Student: The target is large ribosomal subunit protein bL9 from Bacillota, with this sequence: MKVILLTDVKGMGKKGDLLEAKDGYARNYLLPRELAMEATPSNLRELDHQNAAKDKKEIKALEKAEALKNKMEKEVLEMKVKAGEAGRIFGSVTAMDISTGLKRLGYNVDKKRIVLEHPLKTLGEHEVKLKLHPQVQAKIRLLLVGEE

The starting design is a 66-residue minibinder: SQEEKEAEMEKVAKYYGERNDYEKFKKIFYEMFGPGSEATERLFYVFKIKFRPYKYRAKIRKILNQ

A model of the two together, with the target as the first chain:
């Protein structure tokens, strides 16, 4: 059976290789695990279609991330926090707190996308880096204000 | 204009993608847009994605011509 590899397979080949595989090996191991597909004209046409759709989604994700970066960088994003003496925050503001605050402002940013070396401990303006996409990073201005 | 450059670069991606010639595609991209900026690198990332389907179609075409 002629197959095209959908991923690197040790001892067989690399992603995209056209190979002759024994029918039993292909039907019982390669095909069920989506490690390869049968190299028929119909399957290859479908693969081309799925790859094109995936590529369009990837470009749209980049465009969405760039638009979000531009929108978020245009404003200072305000969060209210409990503060103690001399502008110090009770506890700290973590990436999770920032994610929650951004969501309240209409920005759905997962805490894993927030680059924060140390939790924030003081009131005032902080610059926070967001990894919106592997190719897109935003530097937002976060203003922490006391509730009291 | 930037739009005209991007349209031309799409044709370049098709032509050299069908020939699996990444190095010439890359060379022409940086001659057209200039290296060294984040914006240029993001744009190159987009054109690498556009190059990829034509490379795959060339590989598929070789398989089917046998």
């Amino acid at each position: 059976m002629k197959v095209i590899l959908l991923t690197d397979v040790k001892g067989m080949g690399k992603k995209g290789d056209l190979l002759e595989a024994k029918d039993g090996y292909a039907r019982n191991y390669l095909l069920p695990r989506e490690l390869a597909m049968e190299a028929t004209p119909s399957n290859l046409r479908e693969l081309d279609h799925q790859n094109a759709a995936k590529d369009k989604k990837e470009i749209k994700a980049l465009e969405k991330a760039e638009a979000l970066k531009n929108k978020m960088e245009k404003e200072v994003l305000e969060m209210k926090v409990k503060a103690g003496e001399a502008g110090r925050i009770f506890g700290s503001v973590t990436a999770m707190d920032i994610s929650t605050g951004l969501k309240r402002l209409g920005y759905n940013v997962d805490k894993k996308r927030i680059v924060l070396e140390h939790p924030l401990k003081t009131l005032g303006e902080h610059e926070v880096k967001l990894k919106l996409h592997p190719q897109v990073q935003a530097k937002i201005r976060l203003l922490l204000v006391g509730e009291e | 204009s930037q739009e005209e450059k991007e349209a031309e670069m799409e044709k370049v991606a098709k032509y050299y993608g069908e020939r699996n010639d990444y190095e010439k595609f890359k060379k022409i991209f940086y001659e057209m847009f200039g290296p060294g900026s984040e914006a240029t690198e993001r744009l190159f990332y987009v054109f690498k994605i556009k190059f990829r389907p034509y490379k795959y179609r060339a590989k598929i075409r070789k398989i089917l011509n046998q």

What is the site like?

Tutor: Much of it is a helical stretch of the target, where acidic Asp48, Asp55, Glu58 and Glu66 lie among nonpolar Leu44, Ile59 and Leu62. A strand carrying Gly16 and Leu18 and a loop carrying Gln135 adjoin it. The binder lays its third helix along this surface. All the structures here are models, and every change in binding is a computed estimate that no experiment has checked.

Student: What does Y45N, in that third helix, do?

Tutor: Predicted binding is weaker, so the starting design remains the incumbent, the best so far. The binder's Tyr45 hydrogen-bonds to target Glu58 and rests against His133 and Gln135. With asparagine there, the binder cannot be placed reliably. The shorter side chain may give up contacts that this design depends on.

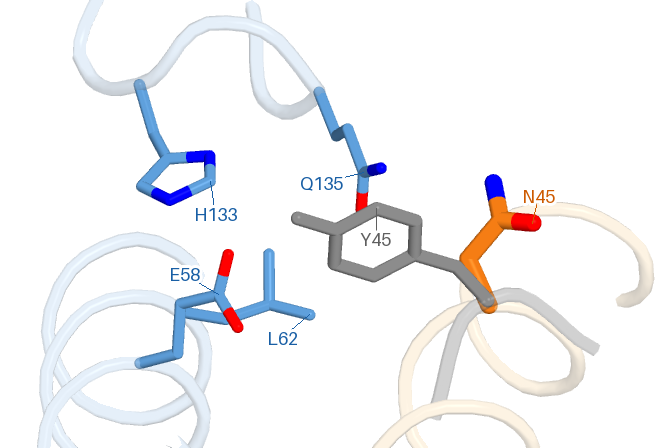
The Y45N swap, with the old side chain in gray, the new one in orange, and target Glu58, Leu62, His133 and Gln135 in blue. Here and below, any dashes link polar atoms that lie close in one sampled model; a bond that most other predictions lack is treated as absent in the text.

Student: And P53H, further along the helix?

Tutor: Predicted binding is much stronger, and this variant becomes the incumbent. Proline and histidine both only graze target Asp55, though the binder's Ile60 gains a contact with target Leu47. The local contacts explain little. Proline lacks the backbone NH that helical hydrogen bonding needs, so replacing it may let the helix sit better along the site.

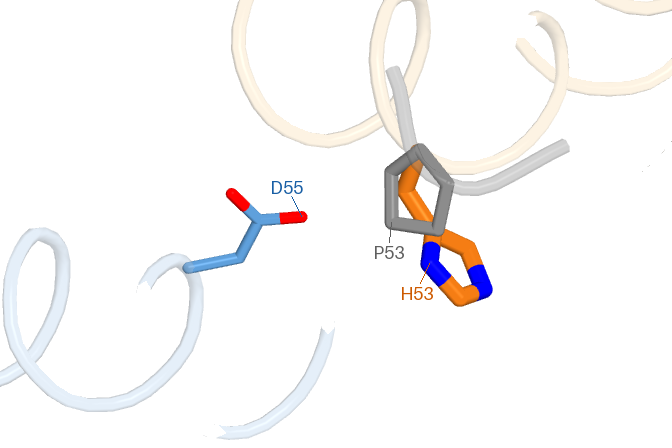
The P53H swap beside target Asp55.

Student: How does R42Y, near the start of that helix, fare?

Tutor: It strengthens predicted binding and is carried forward. The binder's Arg42 has a salt bridge with target Glu66 and touches Gln135, whereas Tyr42 lies against Leu62, Glu66 and Val136. Elsewhere, binder Glu38 gains a salt bridge with target Lys69 and binder Lys50 meets target Ile59, while binder Tyr45 leaves target His133. An aromatic ring plausibly covers this partly nonpolar patch better than arginine does.

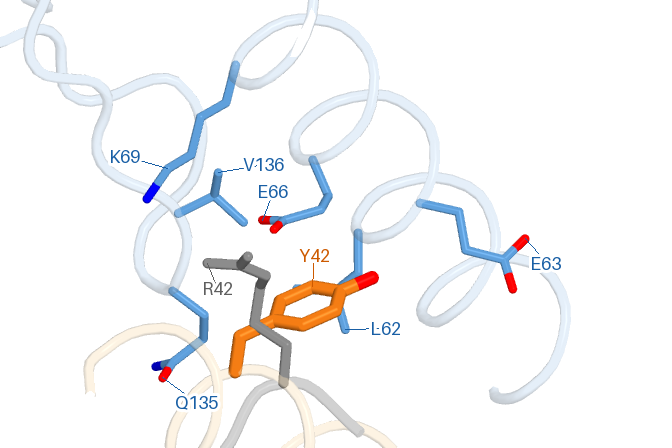
The R42Y swap among target Leu62, Glu66, Gln135 and Val136.

Student: What about P35S, in the loop before the helix?

Tutor: Predicted binding is about the same, so the incumbent stays. Neither residue makes a lasting contact with the target, and loops generally accommodate proline more easily than helices do.

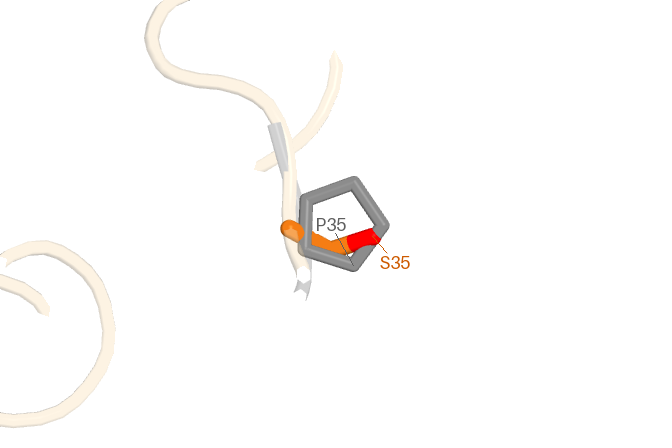
The P35S swap, with no target residue close enough to draw.

Student: What happens with I49R, in the middle of the third helix?

Tutor: The variant is predicted to bind much more weakly and is dropped. The binder's Ile49 nestles against target Asp55, Glu58 and Ile59, and with arginine no dependable arrangement emerges. Two nearby acids might seem to invite a positive charge, but their side chains also offer carbon surface. Together with Ile59, that probably makes a seat better suited to a compact nonpolar group.

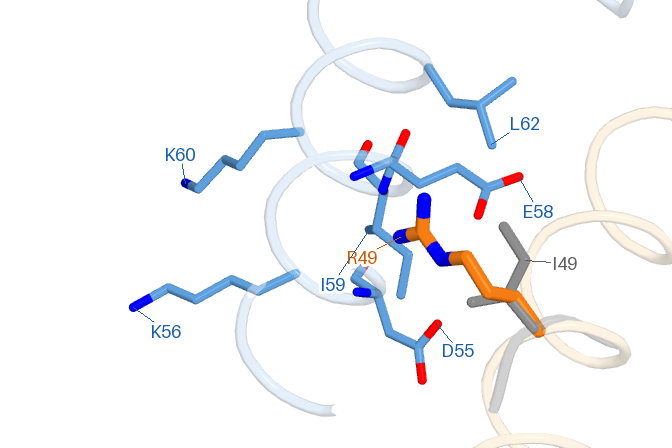
The I49R variant laid onto the earlier design's pose, near target Asp55, Glu58, Ile59 and Leu62.

Student: And R61N, toward the helix's far end?

Tutor: Binding is predicted to weaken, so Arg61 stays. That arginine only brushes target Asp48, and asparagine has no persistent contact, although binder Arg57 picks up a salt bridge with Asp48. Losing a positive charge near an acidic surface may be the cost, but the contacts alone don't account for it.

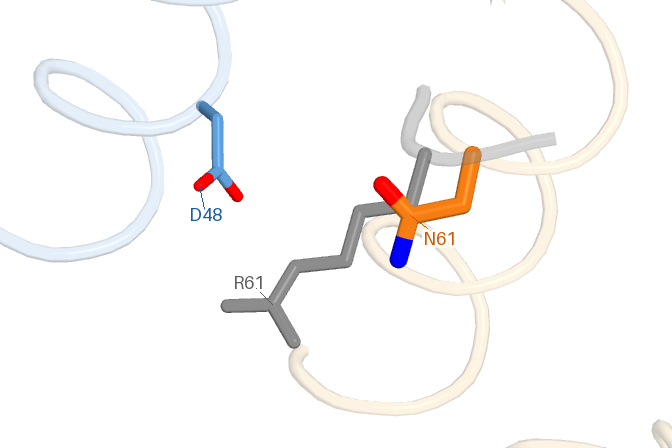
The R61N swap near target Asp48.

Student: Suppose Y42H and Y45L come together?

Tutor: Predicted binding is much weaker, and neither is kept. In the incumbent, Tyr42 covers target Leu62, Glu66 and Val136, while Tyr45 hydrogen-bonds to target Glu58 and touches Leu62 and Gln135. The variant has no trustworthy placement. Shrinking both rings may strip too much packing from this end, though the blame can't be divided between the swaps.

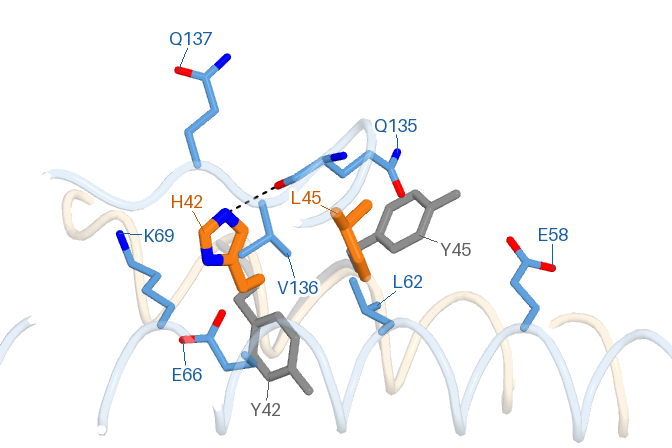
The Y42H and Y45L swaps, with target Glu58, Leu62, Glu66, Gln135 and Val136.

Student: What about E38H with R52Y, both in the third helix?

Tutor: This pair also leaves predicted binding much weaker, and the incumbent holds. The binder's Glu38 forms a salt bridge with target Lys69, and its Arg52 bridges to target Asp55 and Glu58. The variant's position on the target is uncertain. Each swap removes a complementary charge, which is a likely cause, but neither appears alone.

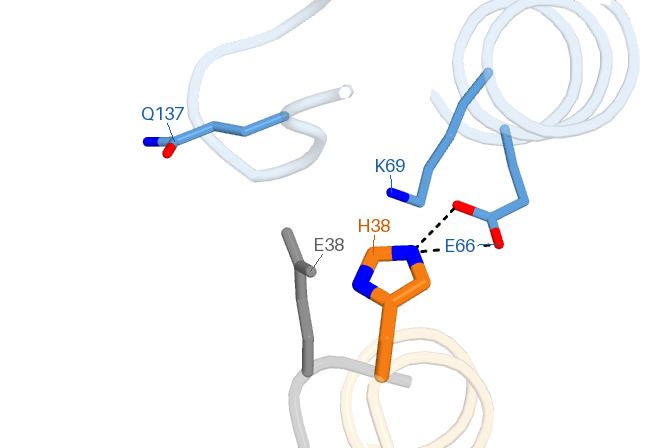
The E38H swap, with target Glu66, Lys69 and Gln137.

Student: And returning to arginine with Y42R, along with H53S?

Tutor: Predicted binding comes out weaker, so both are set aside. Binder Arg42 recovers its salt bridge with target Glu66 and its contact with Gln135, but lacks the tyrosine's packing on Leu62 and Val136. Binder His53, which in the incumbent rests on target Ala52, gives way to a serine that hydrogen-bonds to Asp55. The binder's Glu38 and Lys50 lose their contacts, while its Tyr45 and Val46 reach target His133 and Ile59, respectively. The new polar bonds apparently don't repay what the pair gives up.

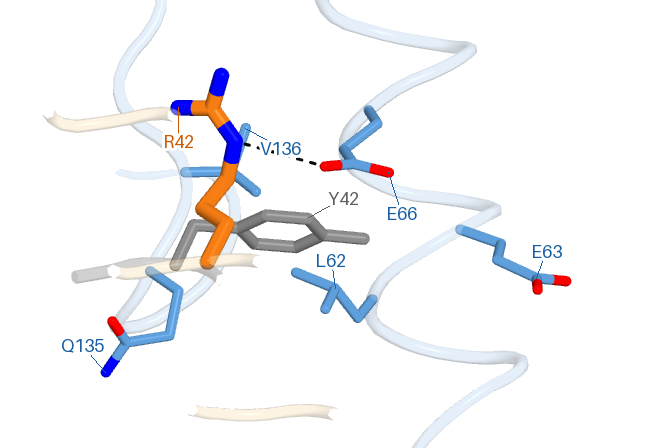
The Y42R swap, with target Leu62, Glu66, Gln135 and Val136.

Student: What comes of N20D, in a binder loop, together with Y45N?

Tutor: Predicted binding is stronger, and both swaps enter the incumbent. Position 20 has no stable target contact before or after. Asn45 loses the tyrosine's hydrogen bond to target Glu58 and only skims Leu62 and Gln135. Meanwhile, binder Tyr42 trades target Val136 for Glu63, binder Val46 meets target Leu62, and binder His53 settles against target Asp55.

Student: How does that fit with Y45N in the starting design?

Tutor: The background differs. With Tyr42 and His53 present, the helix may be able to spare Tyr45 and shift its packing. Asp20 could also contribute indirectly, so neither swap can take the credit alone.

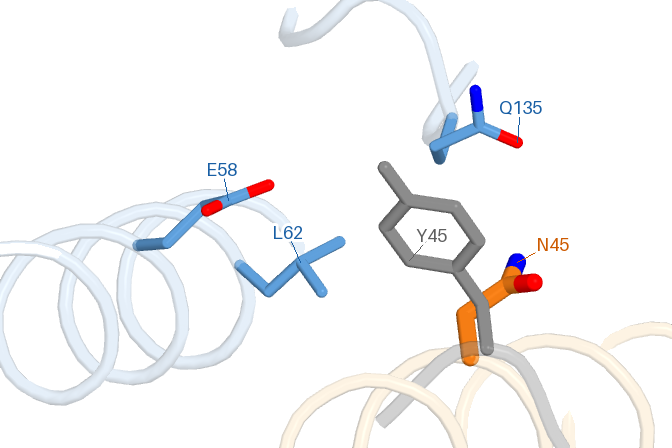
The Y45N swap, with target Glu58, Leu62 and Gln135.

Student: What does A13V do in the first helix?

Tutor: It leaves predicted binding essentially unchanged and isn't adopted. Neither alanine nor valine engages the target, so the added nonpolar bulk seems to have nothing there to cover.

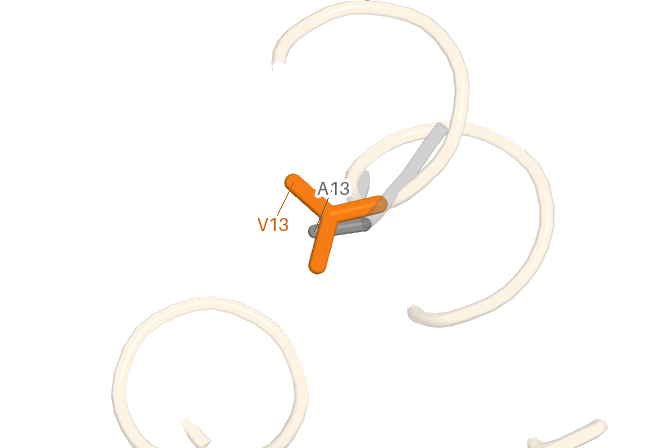
The A13V swap, with no target residue within drawing distance.

Student: And A39E, early in the third helix?

Tutor: There is little difference in predicted binding, and Ala39 stays. Although this position is on the helix that meets the target, neither the alanine nor the longer, charged glutamate holds a contact with it.

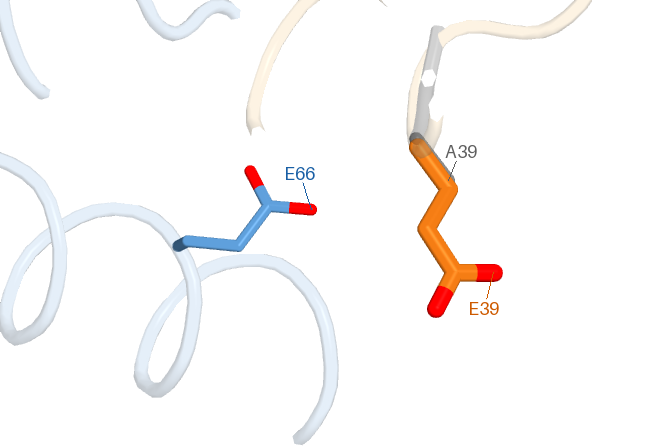
The A39E swap, with target Glu66.

Student: What if A13V is paired with T40S, in the third helix?

Tutor: Predicted binding stays about level, so the incumbent is unchanged. Both binder positions lack a regular partner on the target, with either the old or the new side chains.

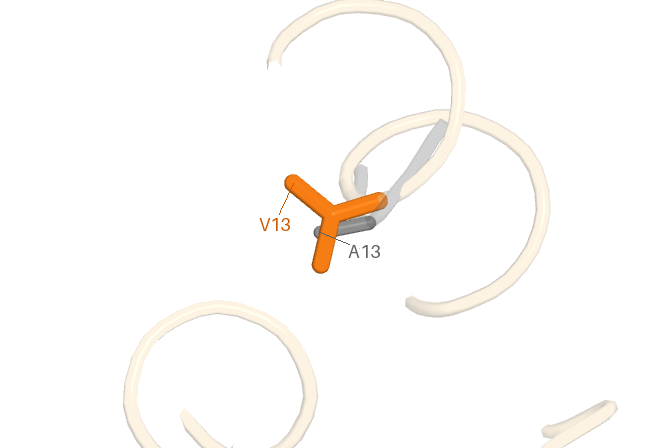
The A13V swap of this pair, with no target residue near enough to show.

Student: How about K50I with R61Y, both on the third helix?

Tutor: The pair is predicted to bind about as well as the incumbent and isn't kept. Binder Lys50 leans on target Ile59, which isoleucine hardly reaches. Binder Arg61, by now in a salt bridge with target Asp48, becomes a tyrosine that hydrogen-bonds to that residue and lies against it. Binder His53 also loses its contact with target Asp55. Gains and losses may cancel, or each swap may matter little.

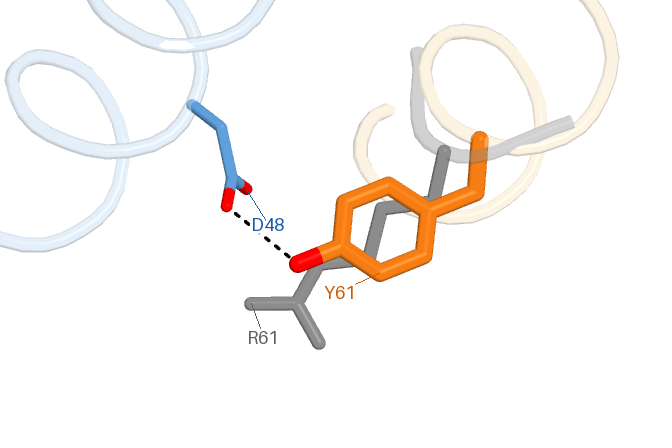
The R61Y swap beside target Asp48.

Student: And T40S by itself?

Tutor: Again predicted binding hardly moves, and Thr40 stays. Serine keeps the hydroxyl and drops a methyl group, at a position where neither residue consistently touches the target.

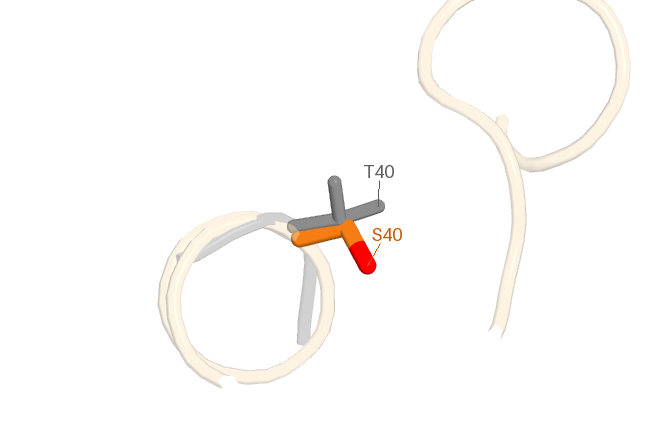
The T40S swap, with no target residue close enough to appear.

Student: What does Y42R do alone in this incumbent?

Tutor: It makes predicted binding much weaker, so Tyr42 is retained. The ring lies across target Leu62, Glu63 and Glu66, whereas arginine touches only Glu66, this time without a salt bridge. Binder Asn45 gains a hydrogen bond to target Gln135, which doesn't compensate. With Tyr45 gone, this end of the interface may depend more heavily on the ring at 42.

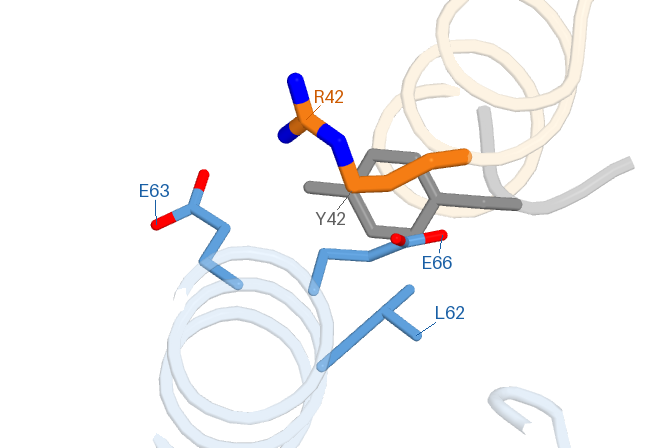
The Y42R swap against target Leu62, Glu63 and Glu66.

Student: What about Y16I, in the first helix?

Tutor: Predicted binding is much the same, and the swap is left out. The binder's Tyr16 has no sustained contact with the target, and isoleucine adds none.

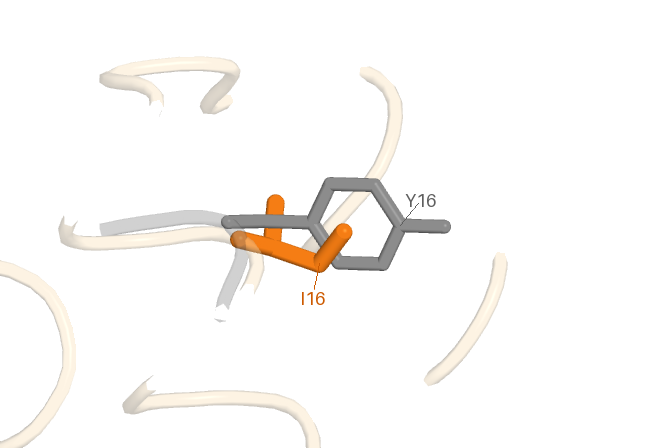
The Y16I swap, with no target residue in drawing range.

Student: Which design is best overall, then?

Tutor: The one carrying N20D, R42Y, Y45N and P53H. Its predicted binding is much stronger than the starting design's, and its interface is modeled with confidence. Its sequence is: SQEEKEAEMEKVAKYYGERDDYEKFKKIFYEMFGPGSEATEYLFNVFKIKFRHYKYRAKIRKILNQ

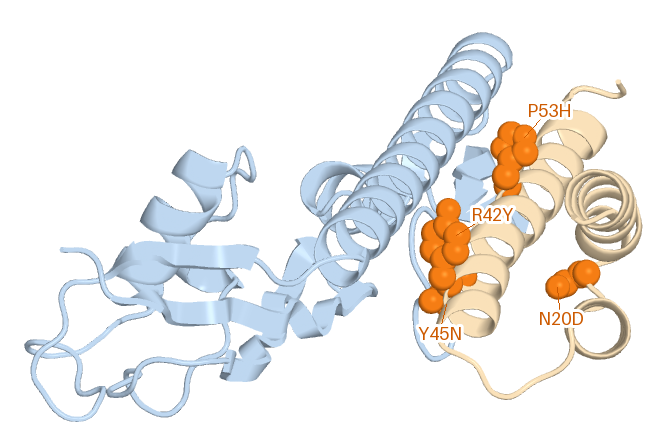
The whole final complex, with the target in pale blue, the binder in pale orange, and side chains that differ from the start as orange spheres.

Student: So what does this target want from a binder?

Tutor: The predictions favor one long helix that combines nonpolar packing with complementary charges. Single swaps support tyrosine over arginine at binder position 42, against target Leu62, Glu63 and Glu66, and a compact nonpolar residue at 49, against target Asp55, Glu58 and Ile59. They also favor histidine over proline at 53, and at 61 a side chain long enough to reach target Asp48, such as arginine.

Binder Glu38 opposite target Lys69, and binder Arg52 opposite target Asp55 and Glu58, look worth keeping, though that evidence comes from a paired swap. At the far end, the binder's Ile60, Ile63 and Leu64 cover a nonpolar patch around target Leu44, while its Tyr56 and Lys59 meet target Lys15, Gly16 and Asp17. Those roles rest on modeled contacts alone.

The predictions argue against arginine at 49, proline at 53, removing the charges at 38 and 52 together, and giving up both tyrosines at 42 and 45. Asparagine at 45 is favored only in company with the other retained swaps, and changes confined to positions that don't touch the target make little predicted difference.